# Side-chain replacements in an antibody Fv against a phage head-tail connector protein

The starting design is an antibody Fv modelled against a largely acidic surface of the phage gp6-like head-tail connector protein from Stenotrophomonas. Every structure and binding outcome described here is computed, not measured.

Target sequence: MAARADLNRLVLLKLGVVDANEAPEAEDYADVDLQVQAKLEELYGDGLIPFDLDADIPAKYMVAISFIVAVELIDDYAAHSRTETLMAGADRGKRALYRYAARPYSGAVVPSEYF

Starting design: VH: EVTLKESGPALVKPTQTLTLTCTFSGFSLNSEYVAVGWIRQPPGKALEWLANIDSDDDKYYNPSLKNRLTISKDTSKNQVVLTMTNMDPVDTATYYCARVTINGLKVWGQGTMVTVSS VL: DIQMTQSPSSLSASVGDRVTITCLASEDIYKTLAWYQQKPGKAPKLLIYAARRRRSGVPSRFSGSGSGTDYTLTISSLQPEDFATYYCQQSYSDVLTFGGGTKVEIK

A model of the two together, with the target as the first chain:
């Protein structure tokens, strides 16, 4: 499990705004936190994440969500040199989220009317 | 805390090669998209970028300095080295190293004054 | 090379004045622009990056704006401690370039 702050920091790391050894600027953290919240609400509404948005985030979601959010922020942080890398990471991240939401090949992933 | 410090000679004779070392702490050149760069400033004049080296060992140079510059790193020592050949009195300046990110030169060393005189 | 044309080269203003410094890039730099403050005898200090993003500890009277080739640093109410030289710098290309600087003097 990881904190929201860890996800927000990972987004800024993907954008190249911070490195592993520094704390984010307060305005950068605040702006990223808004985008993370909005994306988490979208993913939750789409059924791609199962966890409570107010709780810690399961570790397997951290990298996927960080790339997906970072792509949305490329222009805002002037990270255009990273576009190819970030878009590739977001694509892989989205595929991972679909795989997690599908779960193992039991019928449990089908609509409730199957069980 | 991120810090950088320049070291090297304060006086260089014309035609000699200048070697400057940047020793840094609080970050590593192992991190993706992090670089160290060199900038100089002649007395009373504007800033001039010289070179960058990044974690992938990619090197970028000011094209106006026509192959006078070589930048290298020793990641295990947290050092970056700049050499500048064929020094001339017009190269008299304060030389800075800085932590480079895609969004700017976030942390600067205090600078070291290099005088080139016969 | 992407040339950065900074204007004015110097200005004098009174405490409380609004000060505007402009920086023109020779081609689109996609907001990859930083502003630095340098006081005499000191290293430059990064104020603003990504055209508009203020570093922590930079007073809110400093703001950056712009896109494309045209960028502006504004000091909304000049203070005595703002006497310094200001530089813009693009990092969109692999060859970093600075503007020529703007010396701000207090009347």
């Amino acid at each position: 499990m990881a904190a929201r702050a860890d996800l927000n920091r990972l987004v800024l790391l993907k954008l190249g705004v911070v490195d592993a050894n520094e704390a984010p600027e307060a305005e950068d953290y605040a702006d990223v936190d808004l985008q993370v919240q909005a994306k988490l609400e979208e993913l939750y509404g789409d059924g791609l994440i199962p966890f409570d948005l107010d709780a810690d985030i399961p570790a397997k979601y951290m990298v996927a969500i960080s790339f997906i959010v970072a792509v949305e922020l490329i222009d805002d942080y002037a990270a255009h040199s990273r576009t190819e890398t970030l878009m590739a990471g977001a694509d892989r991240g989205k595929r991972a989220l679909y795989r997690y939401a599908a779960r193992p090949y039991s019928g449990a992933v089908v609509p409730s009317e199957y069980f | 805390e991120v810090t950088l410090k320049e070291s090297g000679p304060a006086l260089v004779k014309p035609t000699q090669t200048l070697t400057l070392t940047c020793t840094f702490s609080g970050f590593s050149l192992n991190s993706e998209y992090v670089a160290v760069g060199w900038i100089r400033q002649p007395p009373g004049k504007a800033l001039e970028w010289l070179a960058n080296i990044d974690s992938d060992d990619d090197k970028y140079y000011n094209p106006s300095l026509k192959n006078r510059l070589t930048i290298s790193k020793d990641t295990s020592k947290n050092q970056v080295v700049l050499t500048m050949t064929n020094m001339d009195p017009v190269d008299t300046a304060t030389y800075y190293c800085a932590r480079v990110t895609i969004n700017g030169l976030k942390v600067w060393g205090q600078g070291t004054m290099v005088t080139v005189s016969s | 090379d992407i040339q950065m044309t900074q204007s004015p080269s110097s200005l004098s203003a009174s405490v409380g004045d609004r000060v505007t410094i402009t920086c023109l890039a020779s081609e689109d730099i996609y907001k990859t622009l930083a502003w630095y403050q340098q006081k005499p005898g000191k290293a430059p200090k990064l104020l603003i990056y990504a055209a508009r993003r203020r570093r922590s500890g930079v007073p809110s009277r400093f703001s950056g704006s712009g896109s494309g080739t045209d960028y502006t640093l504004t000091i909304s109410s000049l203070q005595p401690e703002d006497f310094a030289t200001y530089y813009c710098q693009q990092s969109y290309s692999d060859v970093l370039t600075f503007g020529g600087g703007t010396k701000v003097e207090i009347k």

Numbering is sequential along each chain. Antibody residues are marked VH or VL, and unmarked residues belong to the target.

VH lies over the target loop from Gly16 to Glu22, where VH Arg99 and VH Lys106 form salt bridges. VL presents arginines 53, 54 and 55 to the acidic stretch from Glu25 to Asp31. Each step starts from, and is compared with, the best design so far, called the reference.

Step 1. Replacing VH tyrosine 33 with asparagine is strongly favored by the calculation. In this CDR-H1 position, tyrosine rests against Arg82. Asparagine hydrogen-bonds to Arg82 and to the backbone of Leu13 and Val18, and lies against Gly16. A compact amide apparently reaches backbone groups that the bulky ring cannot. This variant becomes the reference.

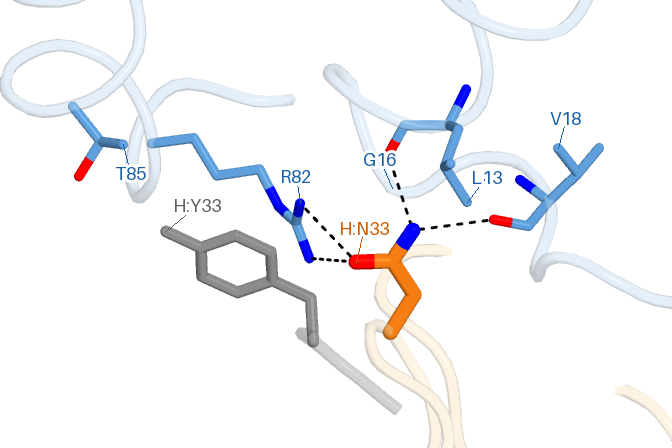
VH tyrosine 33 to asparagine, with the old side chain gray, the new one orange, and target residues including Leu13, Gly16, Val18 and Arg82 blue. Only one of the repeated predictions is pictured each time, with dashes for its possible hydrogen bonds; the description keeps to bonds found in a majority of the models.

Step 2. VH serine 31 to asparagine is predicted to be neutral. The CDR-H1 serine only grazes Asn21, and asparagine adds an equally faint contact with Ala20. The reference is unchanged.

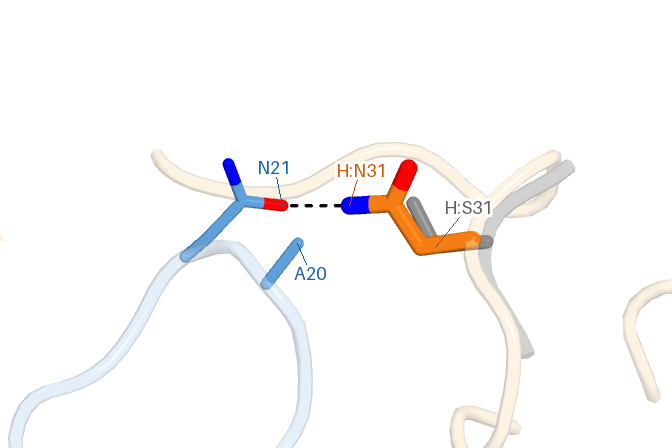
VH serine 31 to asparagine, beside target Ala20 and Asn21.

Step 3. VH asparagine 33 to leucine is predicted to be harmful. Leucine still meets Gly16, but its side chain cannot hydrogen-bond, and a contact gained between VH Val34 and Asp19 does not compensate. Because the two side chains are similar in size, the amide's polarity is probably what matters. Asparagine stays.

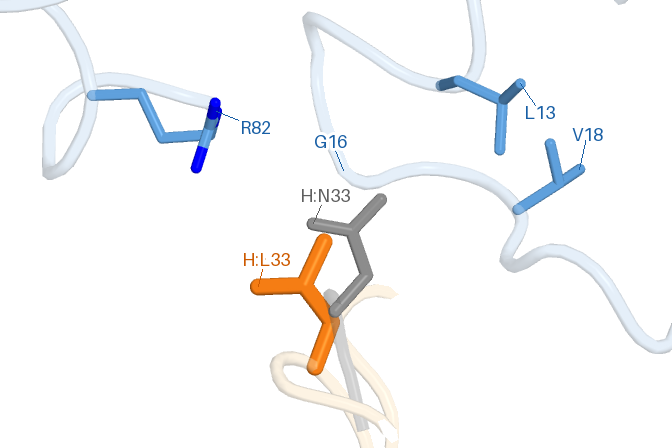
VH asparagine 33 to leucine, among target Leu13, Gly16, Val18 and Arg82.

Step 4. With VH isoleucine 102 to leucine, VH asparagine 103 to aspartate and VL tyrosine 30 to threonine, the modelled interaction gets weaker. In CDR-H3, leucine preserves the packing against Gly16 and Ala79, while aspartate only brushes Val17. In CDR-L1, threonine touches His80, but the backbone hydrogen bond is lost. That loss, or added negative charge near an acidic target, may be responsible. None is kept.

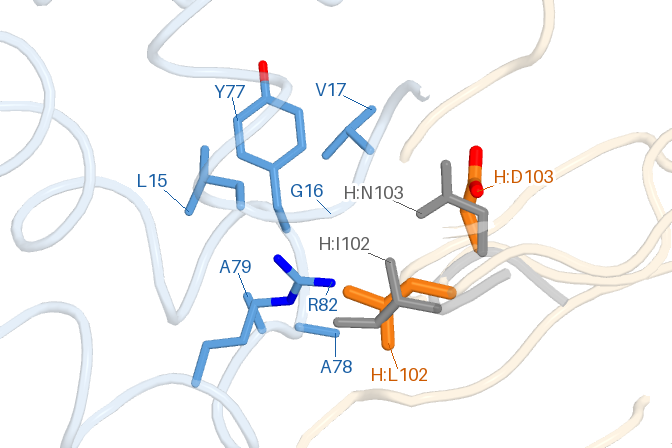
VH isoleucine 102 to leucine and asparagine 103 to aspartate, near target Gly16, Val17 and Ala79.

Step 5. VH arginine 99 to tyrosine, VL arginine 52 to threonine and VL arginine 53 to valine are together strongly disfavored by the calculation. In the reference, VH Arg99 pairs with Asp19 and Glu22, VL Arg53 pairs with Asp28 and Asp31, and VL Arg52 scarcely reaches the target. The variant cannot be placed reliably, plausibly because both sets of salt bridges are removed, and it is discarded.

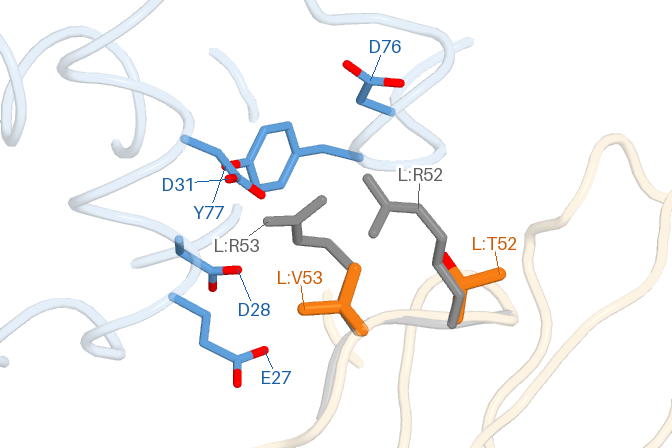
VL arginine 53 to valine and arginine 52 to threonine, overlaid on the reference pose near target Asp28, Asp31 and Tyr77.

Step 6. Combining VH asparagine 33 to aspartate, VL threonine 32 to arginine and VL arginine 53 to methionine is predicted to be highly deleterious. No dependable pose emerges, so explanations rest on the old contacts. Aspartate lacks the amide's hydrogen-bond donor, and methionine cannot form salt bridges. VL Thr32 only skims Ala78, offering little clue. The reference stands.

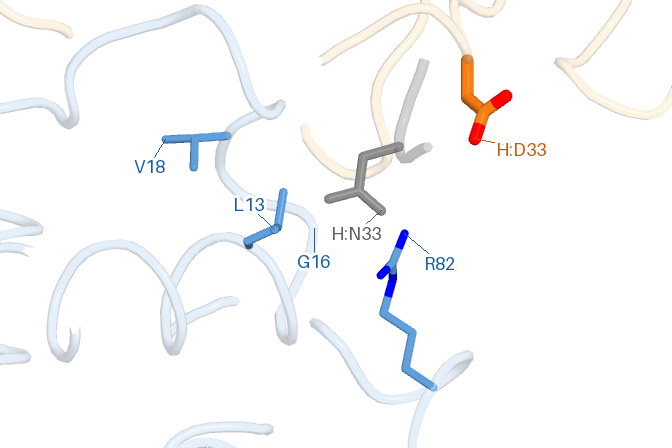
VH asparagine 33 to aspartate, overlaid on the reference pose with target Leu13, Gly16, Val18 and Arg82.

Step 7. VH asparagine 33 to aspartate, VH arginine 99 to lysine and VL arginine 53 to serine make the modelled interaction much weaker. The complex is again uncertain. Lysine conserves charge but lacks the branched group with which arginine can span Asp19 and Glu22, while the other replacements remove a donor and a positive charge. Their effects cannot be separated, and all are dropped.

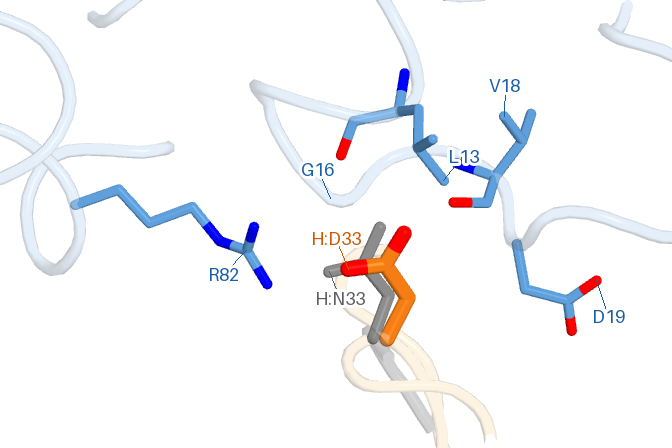
VH asparagine 33 to aspartate, superimposed on the reference pose near target Leu13, Val18, Asp19 and Arg82.

Step 8. VH arginine 99 to asparagine, VL arginine 52 to tyrosine and VL arginine 53 to phenylalanine are predicted to be very harmful. Phenylalanine might lie against Tyr77 as VL Arg53 does, but no trustworthy pose is available to show it. Lost charge pairing is again a likely cause, and the reference is retained.

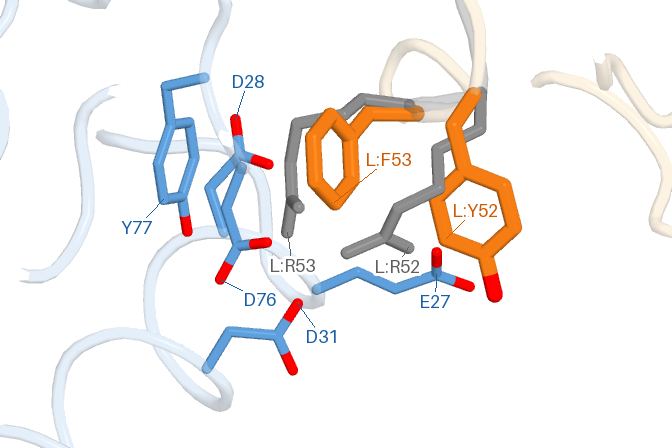
VL arginine 53 to phenylalanine and arginine 52 to tyrosine, overlaid on the reference pose near target Asp28, Asp31 and Tyr77.

Step 9. VH serine 31 to asparagine, VL tyrosine 49 to lysine and VL arginine 53 to tyrosine are disfavored by the calculation. VH Asn31 remains peripheral. In the framework, VL Lys49 exchanges a hydrogen bond to Asp28 for salt bridges with Glu25 and Asp28. VL Tyr53 lies against Glu27, Asp31, Asp76 and Tyr77 and hydrogen-bonds to Asp31. These gains seem not to repay the loss of the arginine's salt bridges, and the variant is set aside.

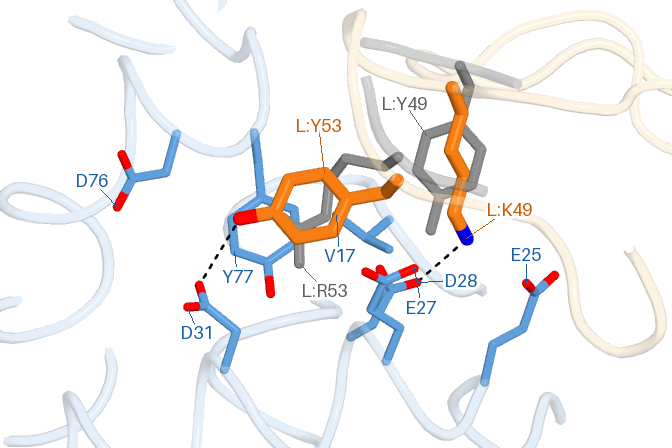
VL arginine 53 to tyrosine and tyrosine 49 to lysine, with target Glu25, Asp28, Asp31 and Tyr77.

Step 10. With VH isoleucine 102 to leucine, VH asparagine 103 to serine and VL arginine 53 to leucine, the modelled interaction gets much weaker. Both CDR-H3 positions keep their contacts. VL Leu53 still meets Tyr77 but forms no salt bridges, and neighboring VL Arg54 loses its bridge to Glu27. This suggests that packing cannot substitute for charge in CDR-L2. Nothing is carried forward.

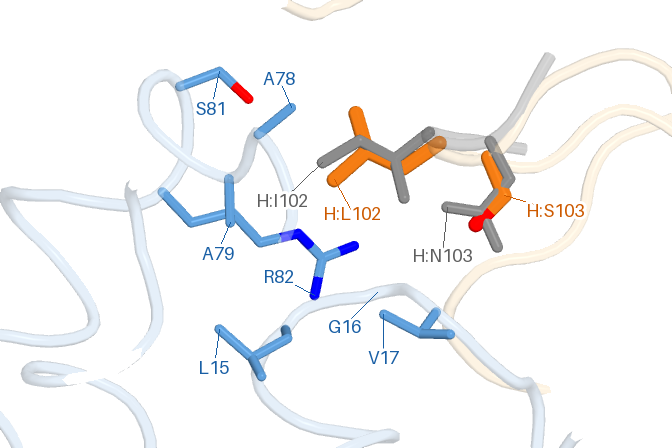
VH isoleucine 102 to leucine and asparagine 103 to serine, near target Gly16, Val17 and Ala79.

Step 11. VH glutamate 32 to proline, VL arginine 53 to lysine and VL serine 56 to isoleucine are predicted to be strongly deleterious. The variant has no reliable placement. VH Glu32 makes little contact, but proline could distort CDR-H1. Lysine may not reproduce arginine's geometry, and isoleucine lacks the hydroxyl that bonds to Glu25. The reference remains.

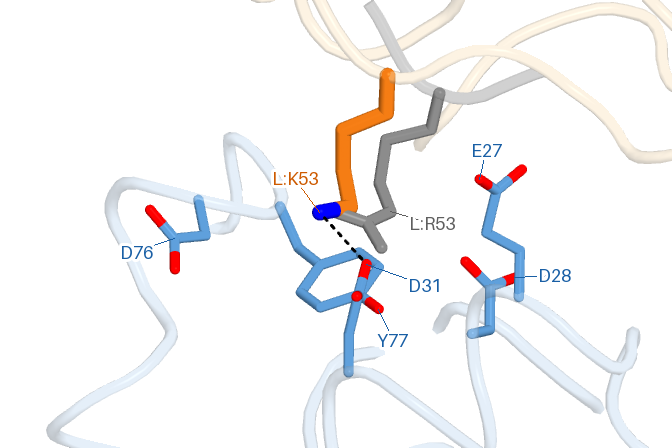
VL arginine 53 to lysine, near target Asp28, Asp31 and Tyr77.

Step 12. VH asparagine 33 to glutamate, VL lysine 31 to tyrosine and VL arginine 55 to tyrosine are heavily disfavored by the calculation. The tyrosines remove salt bridges to Asp75 and Glu25, respectively, and glutamate puts a longer, charged group where the amide meets the target backbone. With the pose uncertain, any of these could contribute. None is retained.

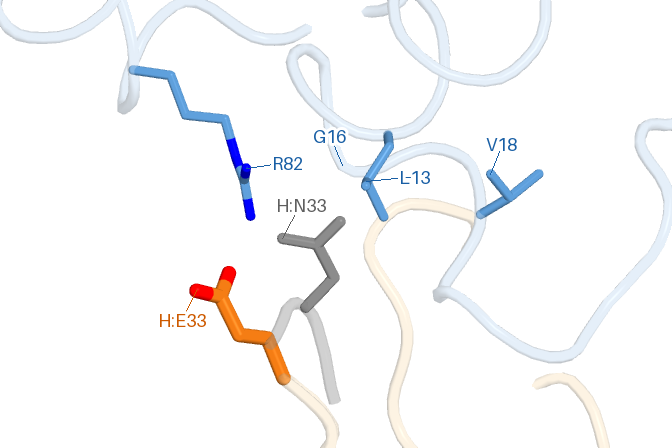
VH asparagine 33 to glutamate, overlaid on the reference pose with target Leu13, Gly16, Val18 and Arg82.

Step 13. VH serine 31 to asparagine, VH asparagine 103 to serine and VL tyrosine 30 to glutamate are predicted to be beneficial. Both VH positions still touch the target only lightly, and VL Glu30 keeps the tyrosine's packing and backbone hydrogen bond with His80. The contacts do not explain the gain. All three enter the reference.

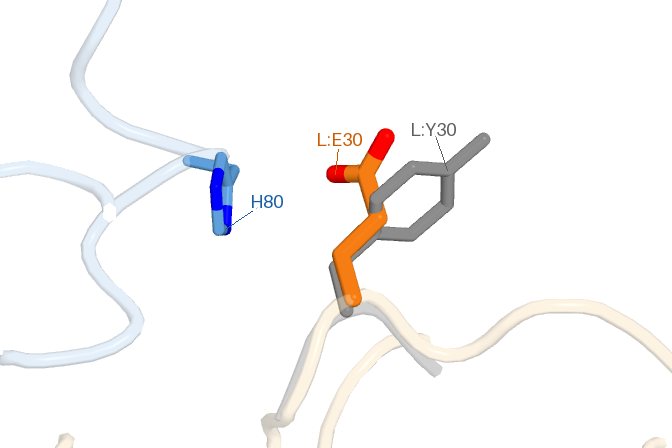
VL tyrosine 30 to glutamate, beside target His80.

Step 14. With VH alanine 35 to glycine and VH threonine 101 to asparagine, the modelled interaction gets stronger. Neither original residue contacts the target consistently, nor does the glycine. VH Asn101 in CDR-H3, however, hydrogen-bonds to the backbone of Val17, and other residues gain packing against Val17, Asp19 and Asp28. The new bond is a plausible cause, although it is not tested alone. Both replacements are carried forward.

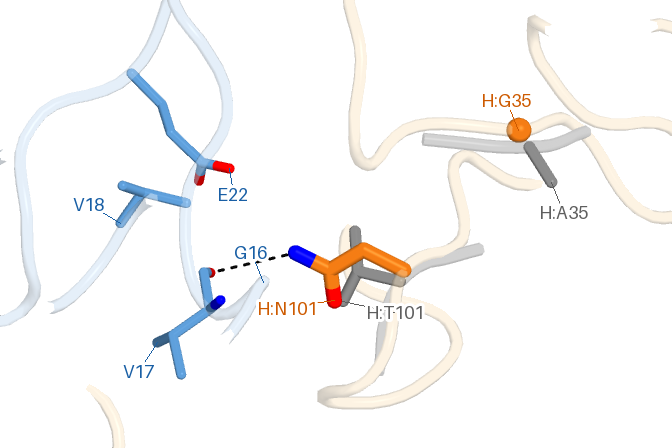
VH threonine 101 to asparagine and alanine 35 to glycine, with target Gly16, Val17, Val18 and Glu22.

Step 15. VH valine 34 to threonine is predicted to be harmless but brings no gain. This CDR-H1 position loosens its contact with Asp19, while VH Asn31 settles against the same residue, perhaps compensating. The reference keeps valine.

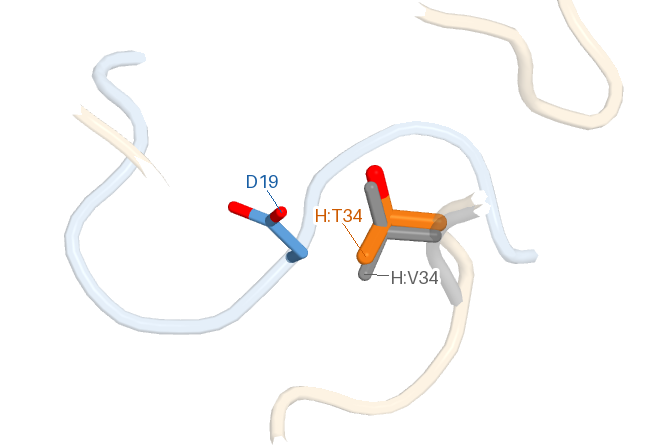
VH valine 34 to threonine, beside target Asp19.

Step 16. VH asparagine 31 to leucine, VH valine 34 to threonine and VH leucine 105 to alanine are predicted to be helpful. Where asparagine only grazes the target loop, VH Leu31 rests against Asp19 and Asn21. Threonine again eases away from Asp19, and VH position 105 has no steady contact before or after. Since threonine alone is neutral, the new packing may explain the gain, though an indirect effect of alanine is possible. All three are kept.

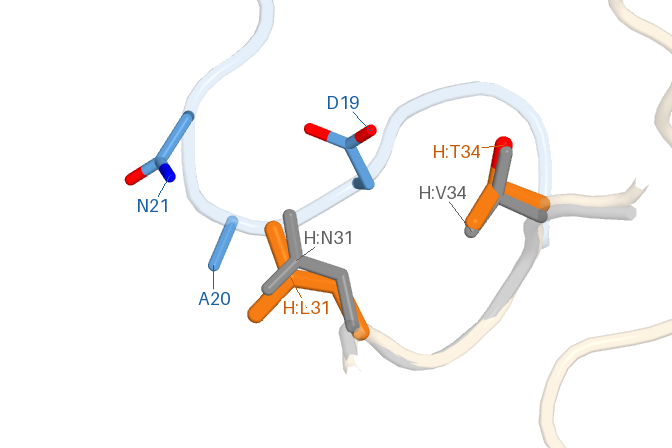
VH asparagine 31 to leucine and valine 34 to threonine, with target Asp19, Ala20 and Asn21.

The design from step 16 is the best overall. It is strongly favored over the start by the calculation, and its interface is confidently predicted. It carries VH Leu31, Asn33, Thr34, Gly35, Asn101, Ser103 and Ala105, together with VL Glu30.

Final design: VH: EVTLKESGPALVKPTQTLTLTCTFSGFSLNLENTGVGWIRQPPGKALEWLANIDSDDDKYYNPSLKNRLTISKDTSKNQVVLTMTNMDPVDTATYYCARVNISGAKVWGQGTMVTVSS VL: DIQMTQSPSSLSASVGDRVTITCLASEDIEKTLAWYQQKPGKAPKLLIYAARRRRSGVPSRFSGSGSGTDYTLTISSLQPEDFATYYCQQSYSDVLTFGGGTKVEIK

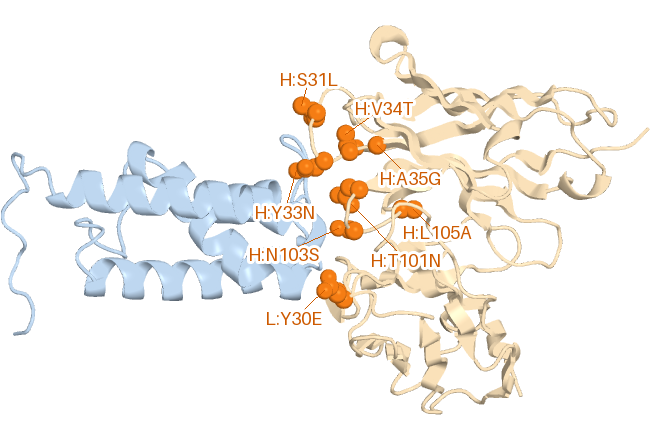
The final complex, with the target pale blue, the binder pale orange and side chains that differ from the start shown as orange spheres.

Against this target, the predictions favor short amides that hydrogen-bond to the backbone between Leu13 and Val18. The evidence is clearest for VH Asn33 and suggestive for VH Asn101. Nearby, VH Leu31 and VH Ile102 supply nonpolar packing.

They also favor positive side chains opposite the target's carboxylates: VH Arg99 at Asp19 and Glu22, VH Lys106 at Glu22, VL Lys31 at Asp75, and VL arginines 53 to 55 along Glu25 to Asp31. Hydrogen bonds from VL Tyr49 and VL Ser56 support this last patch.

The predictions argue against leucine, tyrosine and probably acidic residues at VH position 33, and against giving up VL Arg53 or VH Arg99. Every variant lacking either arginine fares worse, even with lysine in its place, although neither is ever replaced alone.